Q: The target is a transcriptional regulator from Actinomycetes: MTIKEHTRFRDIKPYFTPESLDDLKGPYTGEITVSHSVLWIGNGKVDLSQDGGVQLAYQALLAEGTPLDQTDGLNKKRLIEVWPHLRLDPRVTQLWESKFPELPRRAEWTRTKKNNVA

The starting binder is a nanobody, numbered sequentially along its chain: QVQLQESGGGLVQAGGSLRLSCAVSGSPVSDLGMGWYRQAPGKQREFVASIYFGGYTNYRDSVKGRFTISRDNAKNTVYLQMNSLKPEDTAVYYCNAVLLSRGGFKLKPEYWGQGTQVTVSS

Modelled complex:
């Protein structure tokens, strides 16, 4: 069996986390600026007072951000609140939930895959 | 295949209004991130406005409060309402669309219209 048969881009793409959710220094609400390398839209400004803005910025920071991008843009309280509503790659979900028990569990697929015959 | 067609441009006096339309075919507008960009002669194309997830909108600072982007899913069309027009708003306006993806991949513009001319006279 070769690992290449199960390798997909998302399986090898590096995903990052901070060391602790307490490292997150972003604002709870209001306007933020996100690096263009993380978020493609316009001037990179996102309004976190709108649900769509939070979803856009947070999904981008979680999937594309370095630890510095994440600590500058994410807020711990806001992240915990919105976590169940974010549309994330399963690898991102698994990485963050395994590291940060404060996050609500949202992925039952992990238990289902463990129950399958190896 | 997504195709975009702008319309509604023209000549208008300063202080006037225009409404641009971007008719979309090949995909529901609800599946797209939609935006307007503009380019004046000898200048780089610049962002004007966008509409995204659940009606989330963003604007270039210089047009905020004067321009409004909106979406009509039934007509599969995106609009740019331009009020209080100034001579510096003179440009070719382009509609742009990006297919939304799952899993947090970076989004980038994939589709552009041919542009519509807006000329604001003093």
């Amino acid at each position: 069996m070769t690992i290449k048969e199960h390798t997909r881009f998302r399986d090898i793409k590096p995903y990052f986390t901070p060391e602790s959710l307490d490292d997150l220094k972003g604002p709870y609400t209001g306007e933020i600026t996100v690096s263009h390398s993380v978020l493609w839209i316009g001037n990179g400004k996102v309004d976190l007072s709108q649900d769509g803005g939070v979803q856009l910025a947070y999904q981008a920071l979680l999937a594309e951000g370095t630890p510095l991008d994440q600590t500058d843009g994410l807020n711990k309280k806001r992240l915990i609140e919105v976590w169940p509503h974010l549309r994330l790659d399963p690898r991102v979900t698994q990485l963050w939930e395994s590291k940060f028990p404060e996050l609500p569990r949202r992925a039952e697929w992990t238990r289902t895959k463990k129950n399958n015959v190896a | 295949q997504v195709q975009l067609q702008e319309s509604g441009g023209g000549l208008v006096q300063a202080g006037g209004s225009l409404r641009l339309s971007c008719a979309v075919s090949g995909s529901p507008v609800s599946d797209l991130g939609m935006g307007w960009y503009r380019q004046a002669p000898g200048k780089q194309r610049e962002f004007v406005a966008s509409i995204y997830f659940g009606g989330y909108t963003n604007y270039r600072d210089s047009v905020k409060g004067r321009f409004t982007i909106s979406r009509d899913n039934a007509k599969n069309t995106v609009y740019l309402q331009m009020n209080s027009l100034k001579p510096e708003d003179t440009a070719v306006y382009y509609c742009n669309a990006v297919l939304l993806s799952r899993g947090g991949f970076k989004l980038k513009p994939e589709y552009w219209g041919q542009g519509t001319q807006v000329t604001v006279s003093s």

A: Every structure and binding outcome here comes from computation, not from experimental measurement.

Q: The first round makes S50->N and F53->K in the binder's CDR2, where S50 grazes target I41 and F53 grazes target Q59. Should I prioritize this pair?

A: No, predicted binding falls, so the starting design remains the reference. The variant has no reliable pose, and either replacement could be responsible.

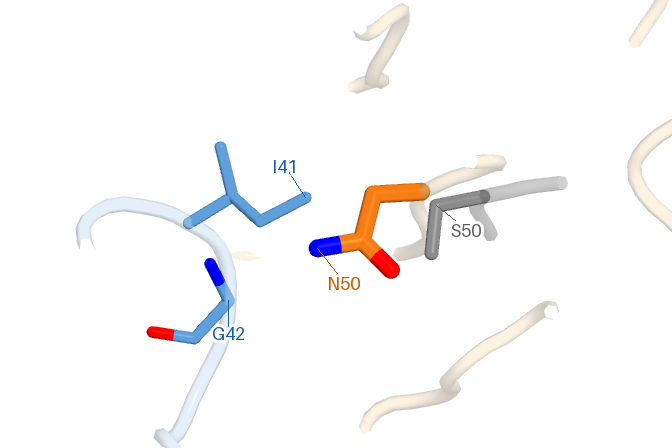
S50->N near target I41 and G42, with the old side chain in gray, the new one in orange and target residues in blue. Dashes in these pictures mark polar contacts in a single prediction; only those that persist from model to model count as bonds in the text.

Q: Next come G33->P in CDR1 and L100->D in CDR3, where neither original residue has a steady target contact. Do they weaken or strengthen binding?

A: They strengthen predicted binding, and this becomes the reference. The pose shifts, P33 rests against target I41, and binder K108 now meets target W40. The added nonpolar contact may outweigh placing D100 near the like charge of target E64, though the replacements' separate effects are unknown.

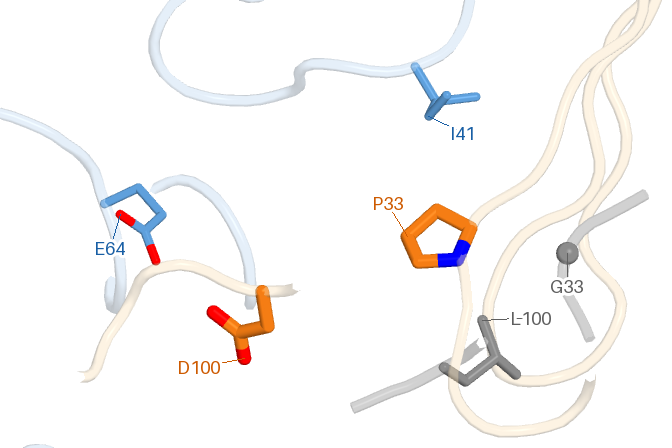
G33->P and L100->D with target I41 and E64.

Q: In CDR3, S101 brushes target W40 and E64, while R102 has no steady partner. Assess whether S101->F with R102->S damages binding.

A: It doesn't; predicted binding is about the same, and the reference stays. In a shifted pose, F101 lies against target L39, L56 and Q59, and the backbone of binder G103 hydrogen-bonds to target Y15. These new contacts bring no clear net benefit.

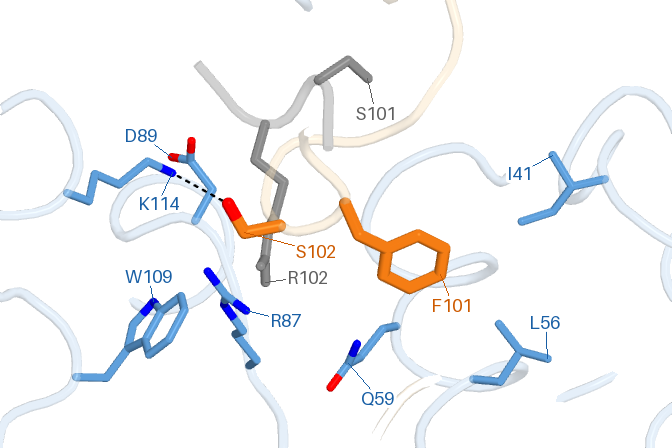
S101->F and R102->S near target I41, L56, Q59, R87 and D89, with the old binder laid onto the new pose.

Q: Y56 in CDR2 sits against target V46, Q50, G52, G53 and L56 and hydrogen-bonds to the backbone of D47. Does Y56->E, with R102->M at that unengaged CDR3 position, improve recognition?

A: No, predicted recognition is far worse, with no dependable pose. Glutamate probably cannot replace an aromatic ring on this largely uncharged patch, although R102->M may contribute.

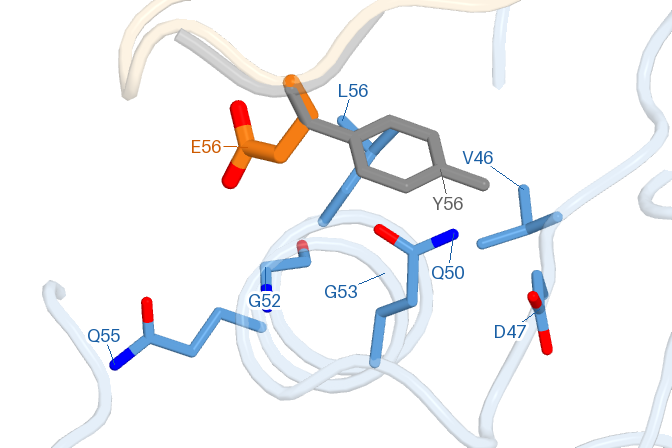
Y56->E with target V46, D47, Q50, G52, G53 and L56, the variant laid onto the earlier design's pose.

Q: Y52, also in CDR2, contacts target I41 and L56 and hydrogen-bonds to the I41 backbone. Does Y52->E, paired with R102->S at the contact-free site, hurt binding?

A: Yes, it hurts predicted binding badly, and no convincing pose emerges. R102->S appeared earlier in a neutral pair, so suspicion falls on Y52->E, which would put a charge against hydrophobic side chains.

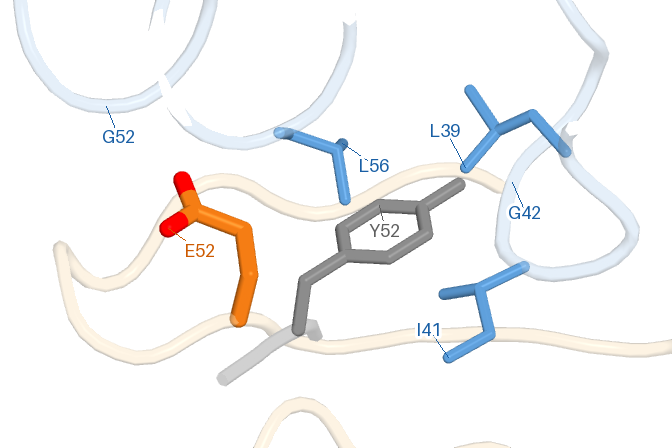
Y52->E with target L39, I41, G42 and L56.

Q: F105, K106 and P109 in CDR3 all lack steady target contacts. Do F105->V, K106->R and P109->Y together give a gain in affinity?

A: Yes, predicted affinity improves, making this the reference. The pose shifts, and R106 lies against target K13 and Y15, hydrogen-bonds to the A63 backbone and forms a salt bridge with E64. Arginine's broad, charged tip can serve several partners at once, which plausibly explains the gain. V105 and Y109 show no steady contacts here, but could help indirectly.

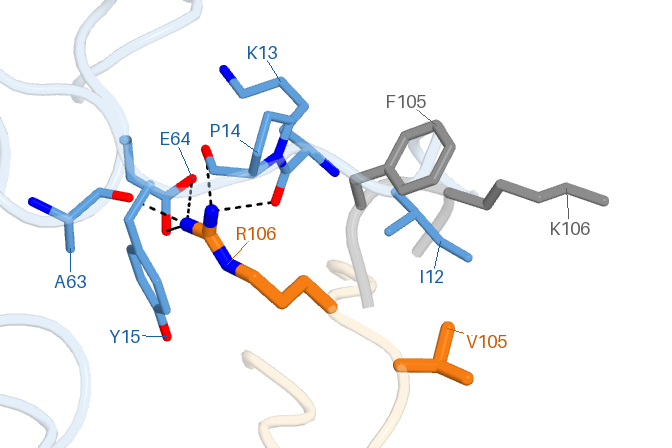
K106->R and F105->V near target K13, Y15, A63 and E64, with the old binder laid onto the new pose.

Q: Binder F53 now leans on target R87, and Y56 keeps its patch around target V46 and L56. Should I prioritize F53->W with Y56->W?

A: No, predicted binding falls steeply, and the variant finds no reliable pose. Tryptophan is bulkier and lacks tyrosine's hydroxyl, so an aromatic ring alone may not suffice at 56, though W53 could also interfere.

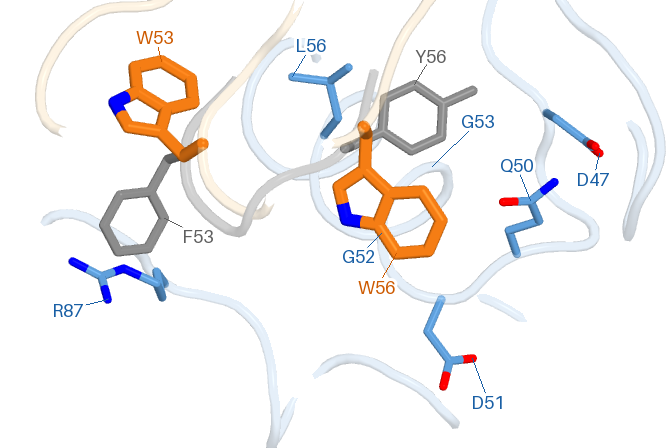
Y56->W and F53->W with target D47, Q50, G52, G53, L56 and R87.

Q: Binder S50 lightly touches target I41 and G42, while S101 and Y111 in CDR3 have no steady partners. Do S50->R, S101->I and Y111->N weaken or strengthen binding?

A: They weaken predicted binding greatly, leaving no trustworthy pose. A long, charged arginine may fit poorly in serine's small space, but the three effects cannot be separated.

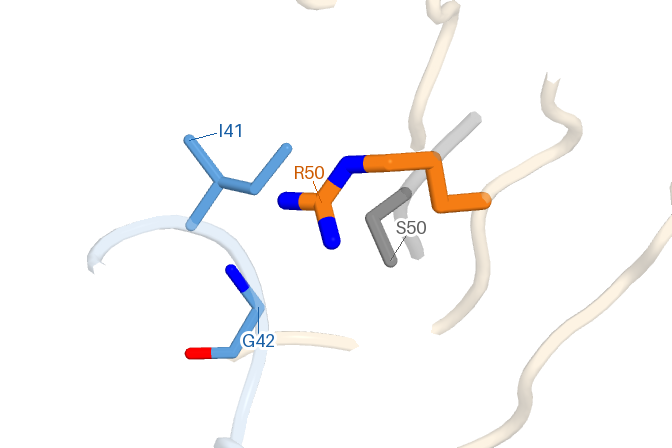
S50->R with target I41 and G42.

Q: K108 in CDR3 rests on target W40 and forms a salt bridge with E64; binder S101 and Y111 remain unengaged. Assess whether S101->H, K108->T and Y111->L damage binding.

A: They do; predicted binding suffers. T108 still meets W40 but loses the salt bridge, and binder R106 loses its own bridge to E64. With H101 and L111 adding no steady contacts, the missing charge pairing is the likely cost.

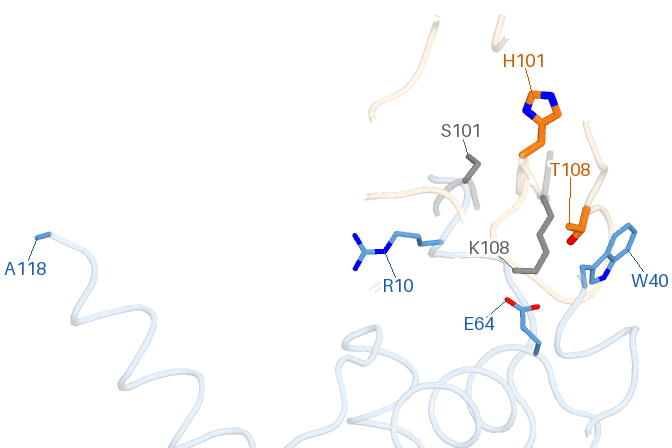
K108->T and S101->H with target R10, W40 and E64.

Q: In CDR2, F53 contacts target R87 and G54 has no steady partner. Do F53->P and G54->P improve recognition?

A: Yes, predicted recognition improves, and this is the new reference. Neither proline holds a target contact, and binder Y56 loses its contact with target Q50, so the contacts don't explain the gain. The prolines may stiffen the loop between Y52 and Y56 in a useful shape.

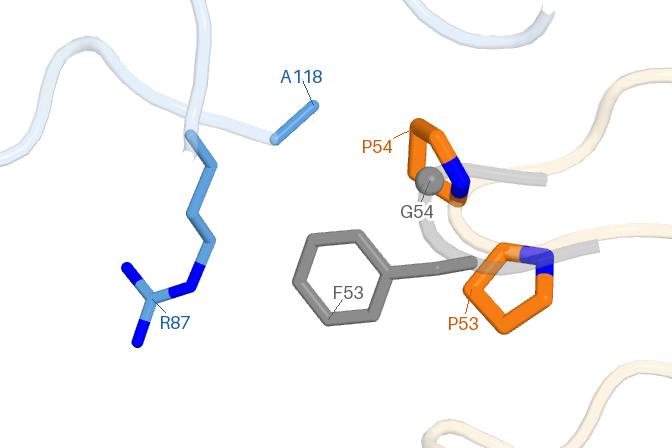
F53->P and G54->P with target R87 and A118.

Q: Binder P33 now only grazes target I41. In CDR3, K108 and E110 make backbone hydrogen bonds with target T7 and E5, respectively, and both touch W40; K108 also bridges to E64. Do P33->Y, K108->Y and E110->W hurt binding?

A: Yes, predicted binding drops sharply, with no credible pose. Three large rings may crowd the surface around target W40 and I41, and tyrosine cannot supply K108's positive charge.

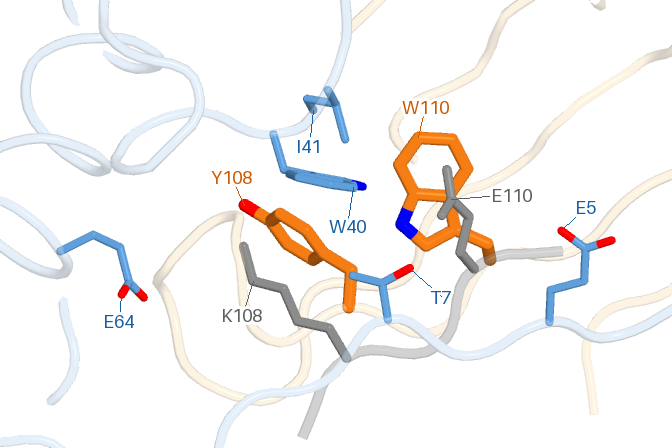
E110->W and K108->Y with target E5, T7, W40, I41 and E64.

Q: Binder S50, Y59 and L107 only skim the target, at I41, N43 and H6/T7 respectively. Do S50->R, Y59->L and L107->E give a gain in affinity?

A: No, they greatly reduce predicted affinity. The binder adopts a different pose, with R50 against I41 and neither L59 nor E107 engaged. Every variant enlarging S50 has fared worse, suggesting limited room, though each carries other replacements.

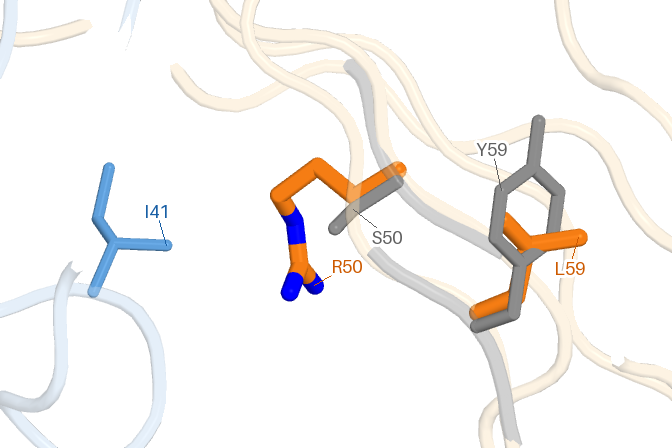
S50->R and Y59->L with target I41, the old binder laid onto the new pose.

Q: M34 in CDR1 brushes target I41, and Y111 in CDR3 now lies against target T2 and K4. Should I prioritize M34->I with Y111->W?

A: No, predicted binding falls a long way. I34 still brushes I41, but W111 has no steady contact. As the pose shifts, binder N96 leaves I41, and R106 loses target Y15 and its hydrogen bond to K13. Either replacement might be unseating CDR3.

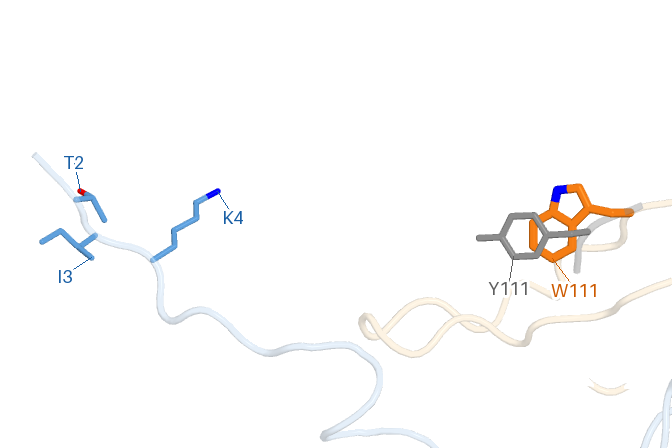
Y111->W with target T2, I3 and K4.

Q: Binder G35 grazes target I41. R106 engages target K13, Y15, A63 and E64, while E110 touches W40 and pairs backbones with E5 despite their like charges. Do G35->M, R106->V and E110->G weaken or strengthen binding?

A: They weaken predicted binding severely, and no pose is dependable. Valine cannot reproduce arginine's polar bonds, glycine may loosen the backbone pairing, and methionine adds bulk near I41; any of these could matter.

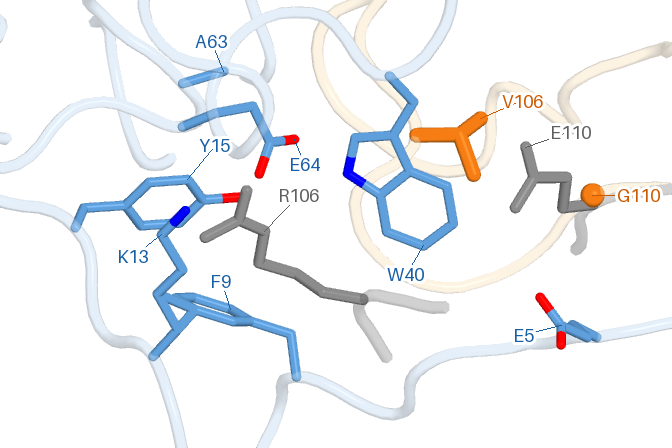
R106->V and E110->G with target E5, K13, Y15, W40, A63 and E64, the variant laid onto the earlier design's pose.

Q: N96 in CDR3 sits against target I41, and R106 has that same network. Assess whether N96->V with R106->F damages binding.

A: It does; predicted binding suffers. V96 preserves the I41 contact, whereas F106 touches only target K13. Losing arginine's hydrogen bonds and salt bridge is the likelier cause.

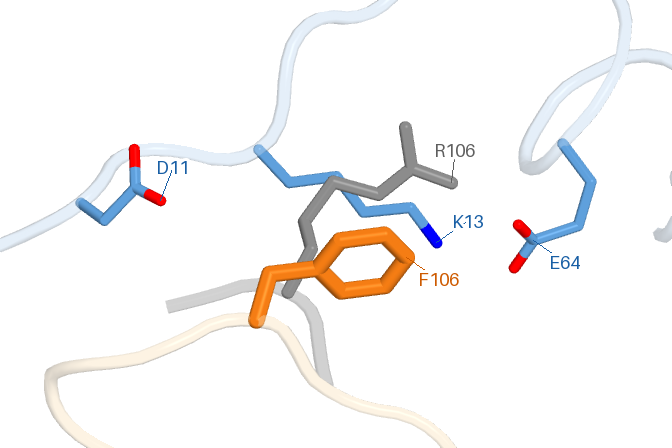
R106->F near target D11, K13 and E64, with the old binder laid onto the new pose.

Q: Starting again from R106's network and E110's contacts with target E5 and W40, do R106->Y and E110->W improve recognition?

A: No, predicted recognition worsens. Y106 touches target K13 and hydrogen-bonds to E64, W110 lies against H36, W40 and I41, and binder Y52 gains a hydrogen bond to the W40 backbone. These apparently fail to offset the lost salt bridge and E5 backbone pairing.

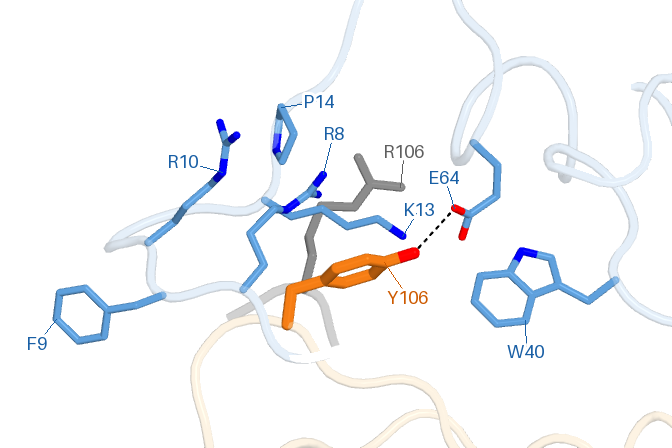
R106->Y with target F9, K13, W40 and E64.

Q: Binder Y52 covers target L39, I41 and L56 and hydrogen-bonds to the I41 backbone; P33 skims I41, and R106 holds its site by E64. Do P33->M, Y52->V and R106->F hurt binding?

A: Yes, they hurt predicted binding badly. In a shifted pose, M33 meets I41 and binder Y56 regains target Q50, but V52 loses L39 and the hydrogen bond, and F106 touches only A63. Binder N96 and V98 also leave I41. Weakening two anchors together probably explains the large drop.

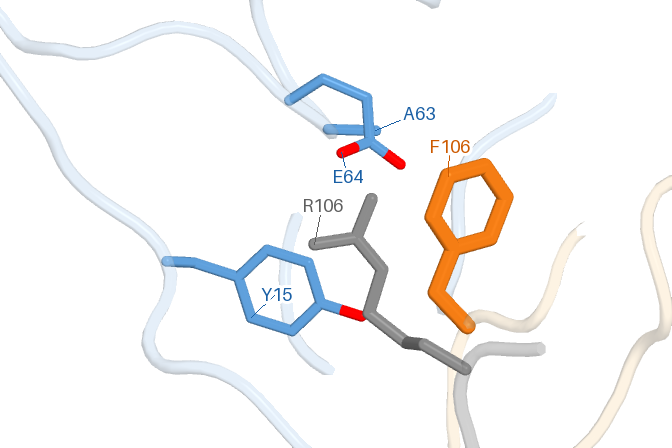
R106->F near target Y15, A63 and E64, with the old binder laid onto the new pose.

Q: Binder Y56 contacts target V46, D47, G52, G53 and L56, N96 contacts I41, and E110 contacts E5 and W40. Do Y56->Q, N96->D and E110->R give a gain in affinity?

A: No, predicted affinity is far lower. Q56 retains G52 and L56 and hydrogen-bonds to the G53 backbone, but loses V46 and D47. D96 sets a charge against hydrophobic I41. R110 keeps the E5 backbone pairing and removes the like charge, yet loses W40. These costs seemingly outweigh any electrostatic relief.

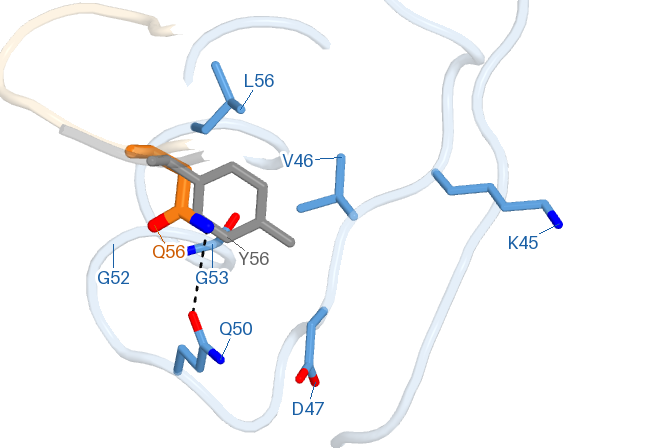
Y56->Q with target V46, D47, G52, G53 and L56.

Q: Which design is best overall?

A: The reference from round ten, carrying G33->P, F53->P, G54->P, L100->D, F105->V, K106->R and P109->Y. It has a confidently modelled interface and far better predicted binding than the start: QVQLQESGGGLVQAGGSLRLSCAVSGSPVSDLPMGWYRQAPGKQREFVASIYPPGYTNYRDSVKGRFTISRDNAKNTVYLQMNSLKPEDTAVYYCNAVLDSRGGVRLKYEYWGQGTQVTVSS

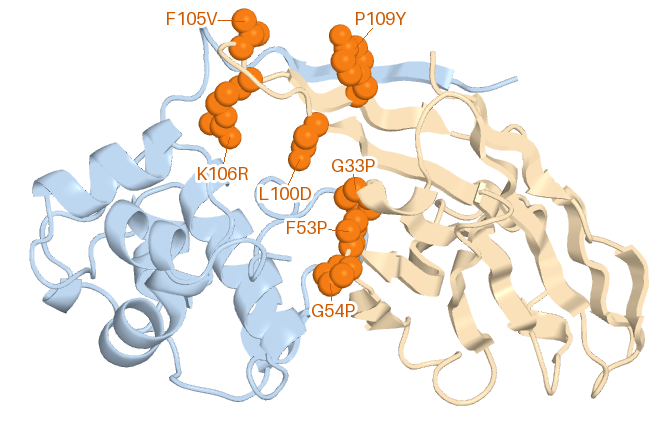
The whole final complex, with the target in pale blue, the binder in pale orange and side chains that differ from the start as orange spheres.

Q: What does this target want from a binder?

A: The predictions favor tyrosines at binder positions 52 and 56, each combining ring packing with a hydrogen bond to the target's backbone. Y52 covers target L39, I41 and L56, and Y56 covers V46, G52, G53 and L56. Prolines at 53 and 54 suit the loop between them, while binder N96 and V98 add uncharged contact with target I41.

In CDR3, they favor arginine at 106 and lysine at 108, both pairing with target E64. Binder residues 108 to 112 run along the target's N-terminal strand, with backbone hydrogen bonds from K108, E110 and W112, and packing from Y109 and Y111.

They disfavor replacing either CDR2 tyrosine, removing the positive charge at 106 or 108, enlarging S50, and putting tryptophan at 110 or 111. Because replacements always come in groups here, these preferences for individual positions remain inferences.